An aspartate in a loop of the target, a response regulator from Gammaproteobacteria, offers its negative charge to a nanobody binder. We follow edits to that binder step by step, judging each variant against the parent sequence, the best design so far. Every structure and outcome here is a prediction model's view of the interface, and none is a laboratory measurement.

Target: MATLLLADDDAIVRYALALLLRSNGYHVLEAPSNDAALALVKENPDAIITDVNMPGMTALEILEELKKTNPDIGIIALSGGAMHQRPGLAESFAETGAANRVLQKPIRNEVLLQEVEAVLSGD

Starting binder: QVQLVESGGGSVQAGGSLRLSCAASGNILDFRRLGWFRQGPGKEREGVASINPETGRTYYTDSVKGRFTISQDNAKNTIYLQMNSLKPEDTAMYFCAGATGRVGIKILPDKFDYWGRGTQVTVSS

Modelled complex:
Amino acid sequence: MATLLLADDDAIVRYALALLLRSNGYHVLEAPSNDAALALVKENPDAIITDVNMPGMTALEILEELKKTNPDIGIIALSGGAMHQRPGLAESFAETGAANRVLQKPIRNEVLLQEVEAVLSGD
Amino acid sequence: QVQLVESGGGSVQAGGSLRLSCAASGNILDFRRLGWFRQGPGKEREGVASINPETGRTYYTDSVKGRFTISQDNAKNTIYLQMNSLKPEDTAMYFCAGATGRVGIKILPDKFDYWGRGTQVTVSS
Repeated sequence: MATLLLADDDAIVRYALALLLRSNGYHVLEAPSNDAALALVKENPDAIITDVNMPGMTALEILEELKKTNPDIGIIALSGGAMHQRPGLAESFAETGAANRVLQKPIRNEVLLQEVEAVLSGD
Repeated sequence: QVQLVESGGGSVQAGGSLRLSCAASGNILDFRRLGWFRQGPGKEREGVASINPETGRTYYTDSVKGRFTISQDNAKNTIYLQMNSLKPEDTAMYFCAGATGRVGIKILPDKFDYWGRGTQVTVSS
């Protein structure tokens, strides 16, 4: 059973995504902040799904720490809603290799599940 | 070109133990993942266990968890598979394999570029 770290400060989005993932056989660690996500890195998640627009430490710093601990971790970056989205930030993470996959909210259930399977397979 | 050479295969009775070795002709720290695959009669090759030699993190298929242990000896450029509580269904040709690219938690053969010739393990009832 794979363990996923889900980092998103939007409690409604985080609840919906966690329910979807748990219903599909994943163990989900929820983080409402970047600090909470960093504390959960030591649980050695197999993948992280992270909103790149959360306040606090930058998403890049978090991803760098994760890669030091687990260089093979699957990384899915979520682009926030249109009102709060920084243009190109999540796409920049994919282009530089900071993230393996990039998804824009709102996320279709089947697309998220496909992307999780892909990063867990080493894509 | 790095070579991977397996040894330690043989025949045992069910419940027995074997230890497989895979010696690399080069530095195992040059691999992102080293691991063991097996192919039973009439079956597809499947991942068994793998290790990231830089971090020591291990990965196992569910059917061997708690029974098999992968380990490494960096000074000898060797990985091992300790196989305990062997069952007849563990009978297979066992292959050592190496990957220089990213491998996920699913130990998939298409992610591995370096392969040994294999060593036979036979478990009789």

Numbering runs sequentially along each chain, without an antibody scheme. The aspartate is Asp72, and it meets residues from all three binding loops. The binder's CDR2 also reaches target Asn44 and Asp46, while CDR3 lies along the end of the target's last helix and its tail, from Glu117 to Asp123.

We begin with Arg33 to Tyr in CDR1 and Gly104 to Ala in CDR3. Applied to the parent sequence, the pair is predicted to disfavor binding strongly. Arg33 forms a salt bridge with target Asp72, and Gly104 grazes target Leu120, Ser121 and Gly122. The variant has no reliable placement on the target. Lost charge or added bulk could be responsible, and we keep the parent.

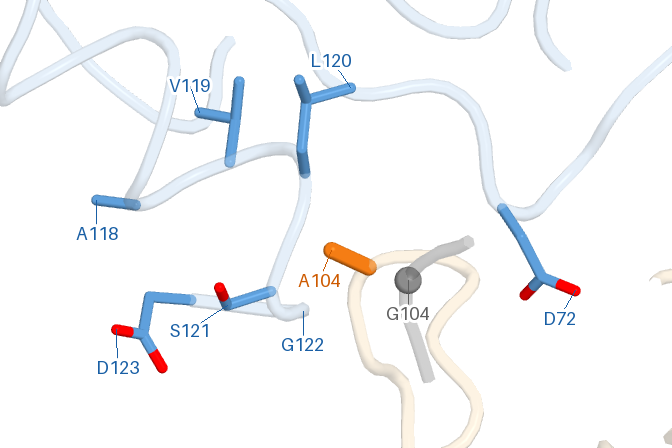
Gly104 to Ala, laid onto the parent's pose near target Asp72 and Leu120 to Gly122, with the old side chain gray, the new one orange and target residues blue. Dashes in these pictures mark polar contacts in a single prediction; the text goes by what most predictions agree on, which may be fewer bonds.

Next come Arg32 to Pro in CDR1 and Lys111 to Leu in CDR3. I'd call this pair a heavy loser for predicted binding. Arg32 hydrogen-bonds to the backbone of target Pro71 and pairs with Asp72, while Lys111 rests on target Gly122 and pairs with Asp123. Both positive charges go, proline restricts the backbone, and no dependable complex emerges. We cannot divide the blame.

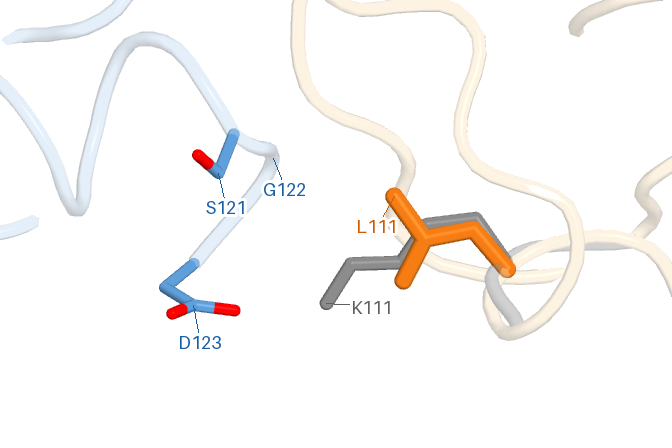
Lys111 to Leu, laid onto the parent's pose beside target Ser121, Gly122 and Asp123.

Now take Arg32 to Val with Thr55 to Met in CDR2. Their effect on predicted binding, judged against the parent sequence, is an improvement. Val32 gives up arginine's polar contacts and simply leans on target Asp72. Where Thr55 touched target Pro71, the longer methionine lies against Asn44 and Asn70. CDR3 gains hydrogen bonds too: Arg102 to the backbone of target Ile73, and the Val103 backbone to Asp72 and Gly122. Either edit may help the loops settle, and the charge at position 32 is evidently dispensable here. Both edits enter the parent.

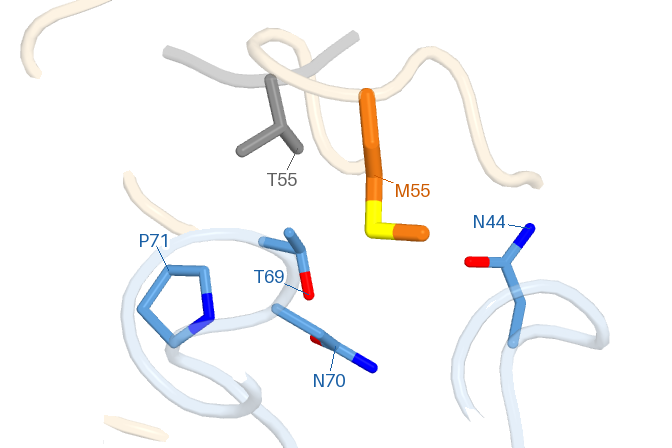
Thr55 to Met, with target Asn44, Thr69, Asn70 and Pro71.

Applied alone, Arg57 to Ile in CDR2 is expected to disfavor binding sharply. Arg57 donates a hydrogen bond to the backbone of target Asn44 and forms a salt bridge with Asp46. Isoleucine's short hydrocarbon side chain can do neither, which probably explains why the binder no longer finds a convincing position. Arg57 stays.

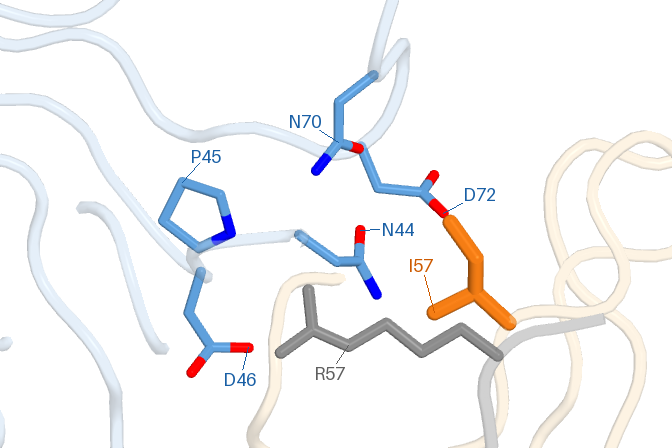
Arg57 to Ile, with target Asn44, Asp46, Asn70 and Asp72.

The next step combines Tyr59 to Trp in CDR2 with Lys106 to Arg in CDR3. I'd call the combination a winner for modelled binding. Position 59 remains marginal, brushing target Asp46 instead of Asp72. Arg106 keeps lysine's salt bridge with target Glu117 and its packing on Ser121. It trades a hydrogen bond to Ser121 for a backbone-to-backbone bond with Leu120, against which it also packs. Elsewhere, Arg102 loses a hydrogen bond to the backbone of target Gly122. A closer fit at the helix end is a plausible reason for the gain, though this step cannot separate the edits. Both carry forward.

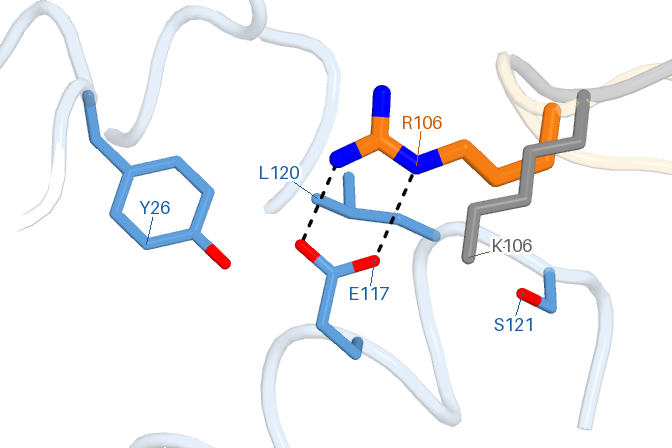
Lys106 to Arg, with target Tyr26, Glu117, Leu120 and Ser121.

Consider Gly101 to Ser with Arg102 to Pro, neighbors in CDR3. Their computed effect on binding is a large reduction. Gly101 only skims target Asp72, but Arg102 hydrogen-bonds to the backbones of Asp72, Ile73, Val119 and Asp123, and lies against Asn100 and Gly122, among others. Proline has no donors to sustain that network, and the variant's placement becomes uncertain. The lost arginine is the likelier cause, although serine may contribute. The parent stands.

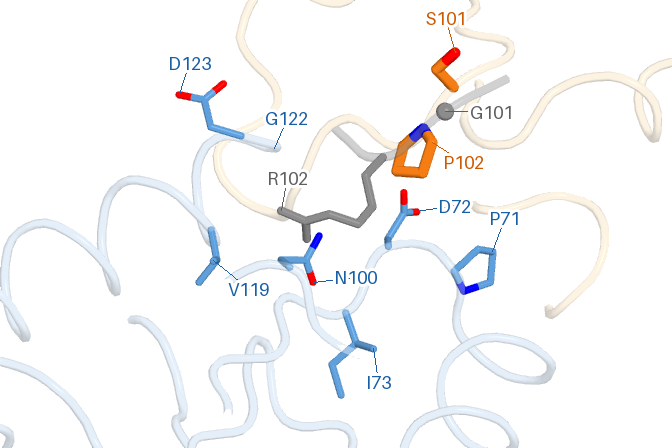
Arg102 to Pro and Gly101 to Ser, with target Asp72, Ile73, Asn100, Val119, Gly122 and Asp123.

Applied to the parent sequence, Ile105 to Leu and Lys111 to Arg are predicted to disfavor binding severely. Ile105 nestles against target Ala2, Asp46 and Leu120, bonding backbone to backbone with Leu120, while Lys111 pairs with Asp123. Both edits preserve chemical character, yet no trustworthy complex results. Shape may matter at either position, but the contacts do not settle it. Neither edit is kept.

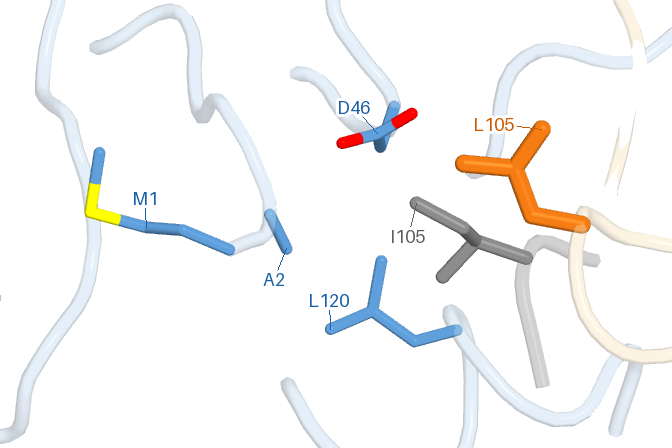
Ile105 to Leu, with target Met1, Ala2, Asp46 and Leu120.

We turn to Arg33 to Leu with Gly104 to Tyr. I'd call these losers by a wide margin for predicted binding. Leucine cannot make Arg33's salt bridge to target Asp72. Gly104 by now hydrogen-bonds to that same aspartate through its backbone, and tyrosine puts a large ring where there was no side chain. The model cannot place this variant with confidence. Either edit could be at fault, and both are dropped.

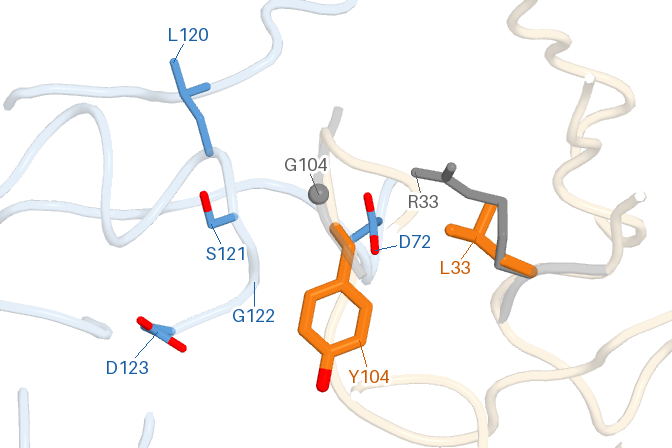
Gly104 to Tyr and Arg33 to Leu, laid onto the parent's pose near target Asp72 and Leu120 to Asp123.

The effect of Ile105 to Thr on modelled binding is a steep reduction. Threonine branches as isoleucine does, but it is smaller and polar, so it presumably fills the space by target Ala2, Asp46 and Leu120 poorly. No well-defined binding mode remains. This lone edit shows that position 105 is sensitive, and Ile105 stays.

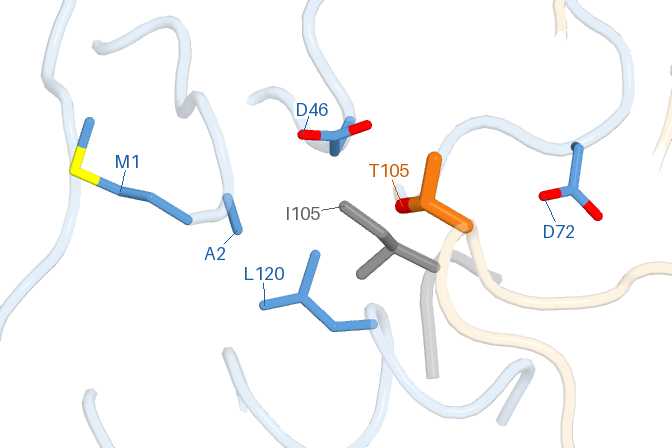
Ile105 to Thr, laid onto the parent's pose among target Ala2, Asp46 and Leu120.

Applied by itself, Gly104 to Leu is expected to disfavor binding greatly. The parent's backbone bond from Gly104 to target Asp72 gives way to a complex the model cannot pin down. Leucine also has a backbone, so the likely trouble is lack of room, or a loop conformation that needs glycine's flexibility. That reading also fits the alanine and tyrosine variants. We retain glycine.

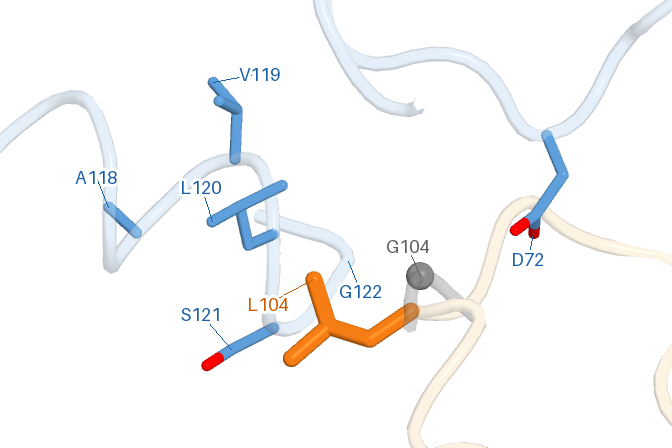
Gly104 to Leu, laid onto the parent's pose near target Asp72 and Ala118 to Gly122.

Now pair Val103 to Phe with Leu108 to Ile, both in CDR3. I'd call this a major loser for computed binding. The Val103 backbone bonds to target Asp72 and Gly122, whereas Leu108 has only a glancing contact with Ser121. The variant lacks a credible docked position. A bulky ring may dislodge this closely held stretch, though we cannot clear Ile108. The parent is unchanged.

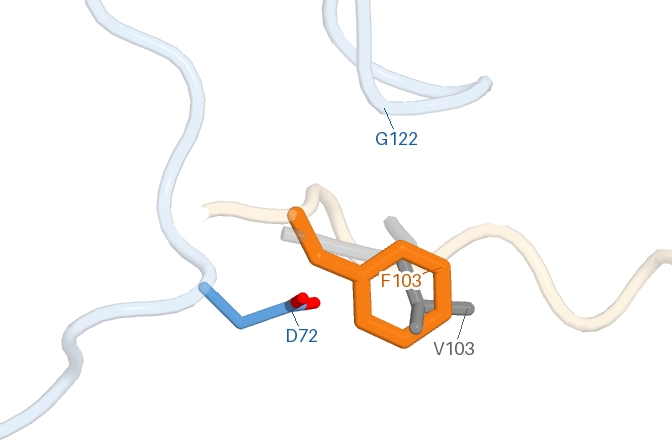
Val103 to Phe, laid onto the parent's pose with target Asp72 and Gly122.

The effect of Val103 to Thr on predicted binding is an improvement. Threonine keeps both of valine's backbone interactions and adds a side-chain hydrogen bond to target Asp72. It is nearly the same shape, with a hydroxyl replacing a methyl, so it probably satisfies the carboxylate without demanding more room. Thr103 joins the parent.

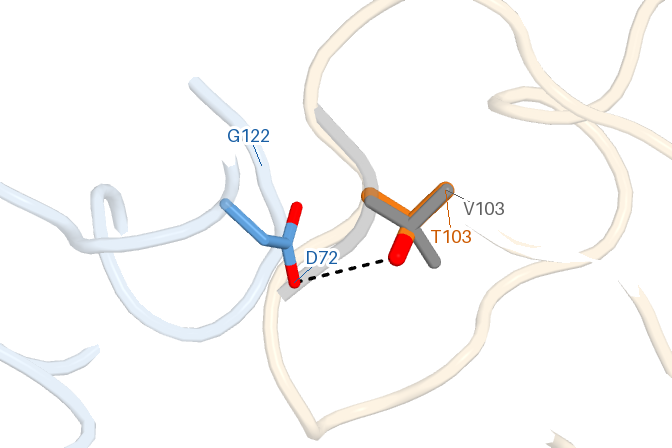
Val103 to Thr, with target Asp72 and Gly122.

Applied to this parent, Arg106 to Lys is predicted to disfavor binding strongly. Lysine keeps the salt bridge to target Glu117, but the backbone bond to Leu120 and the packing on Leu120 and Ser121 disappear. Charge alone therefore seems insufficient. Lysine did make that backbone bond in the starting binder, so arginine's broad, flat tip may simply hold this stretch more securely in the present context. Arg106 stays.

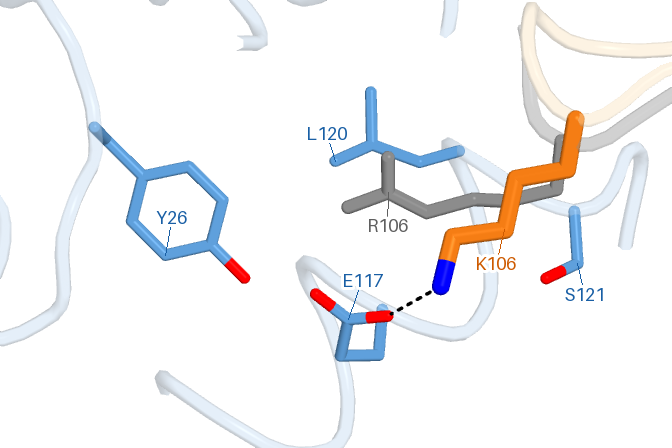
Arg106 to Lys, with target Tyr26, Glu117, Leu120 and Ser121.

Take Gly104 to Glu together with Lys111 to Arg. I'd call the pair a big loser for expected binding. Glutamate brings bulk and negative charge to a position whose backbone bonds to target Asp72. Arginine could in principle keep Lys111's salt bridge to Asp123, but the variant yields no reliable complex. The leucine result makes position 104 the stronger suspect, without clearing Arg111. Neither edit is adopted.

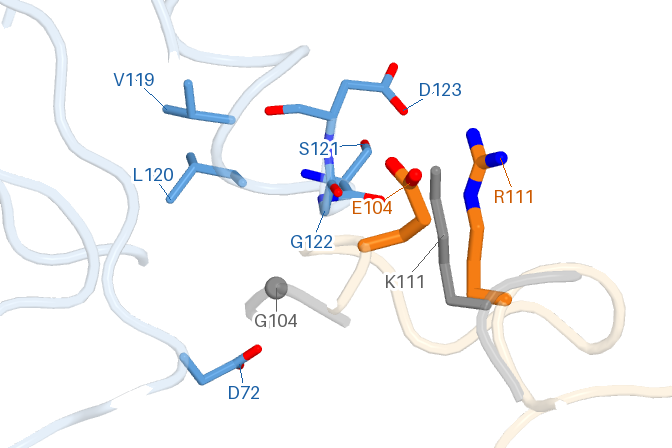
Gly104 to Glu and Lys111 to Arg, laid onto the parent's pose near target Asp72 and Val119 to Asp123.

The effect of Glu54 to Ala in CDR2 on predicted binding is an improvement. Neither residue makes a lasting contact with the target, so contacts do not explain the gain. Removing a negative charge may ease long-range repulsion from an acidic site, but that is conjecture. Ala54 is kept.

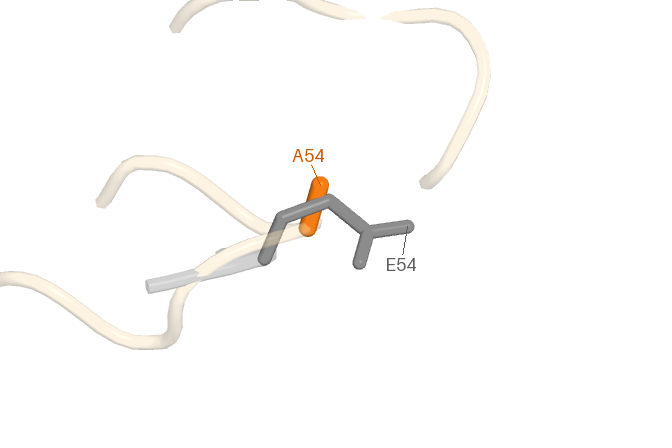
Glu54 to Ala, with no target residue close enough to be drawn.

This gives the best design overall, with a confidently modelled interface and far better predicted binding than the start. It carries Arg32 to Val, Glu54 to Ala, Thr55 to Met, Tyr59 to Trp, Val103 to Thr and Lys106 to Arg.

Final binder: QVQLVESGGGSVQAGGSLRLSCAASGNILDFVRLGWFRQGPGKEREGVASINPAMGRTWYTDSVKGRFTISQDNAKNTIYLQMNSLKPEDTAMYFCAGATGRTGIRILPDKFDYWGRGTQVTVSS

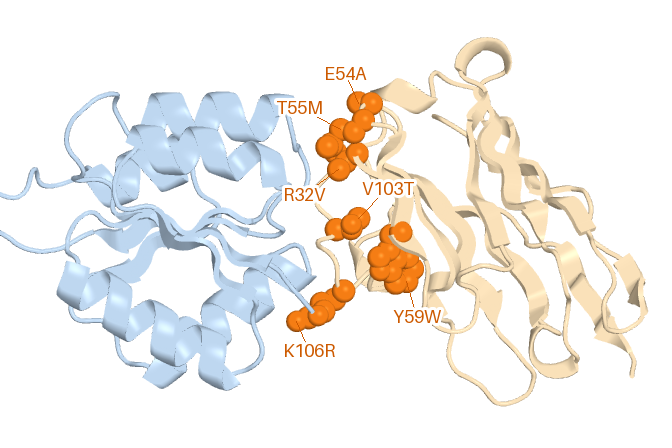
The whole final complex, with the target pale blue, the binder pale orange and the side chains that differ from the start as orange spheres.

What does this target want from a binder? The predictions favor positive side chains facing its acidic residues: Arg57 at target Asp46, Arg106 at Glu117, Arg33 at Asp72 and Lys111 at Asp123. Single edits support the first two, while the others change only in pairs. Val32, Met55 and Trp59 are favored only in the combinations tried, and alanine is preferred to glutamate at 54.

Above all, the predictions favor a closely fitted CDR3. That means Arg102 donating hydrogen bonds to the target's backbone, a small hydroxyl-bearing residue at 103 for Asp72, glycine at 104, and hydrophobic Ile105 against Ala2 and Leu120. They advise against a side chain at 104, a small polar residue at 105, lysine at 106 and a hydrophobic replacement at 57, and, less certainly, against proline at 102 or an aromatic ring at 103.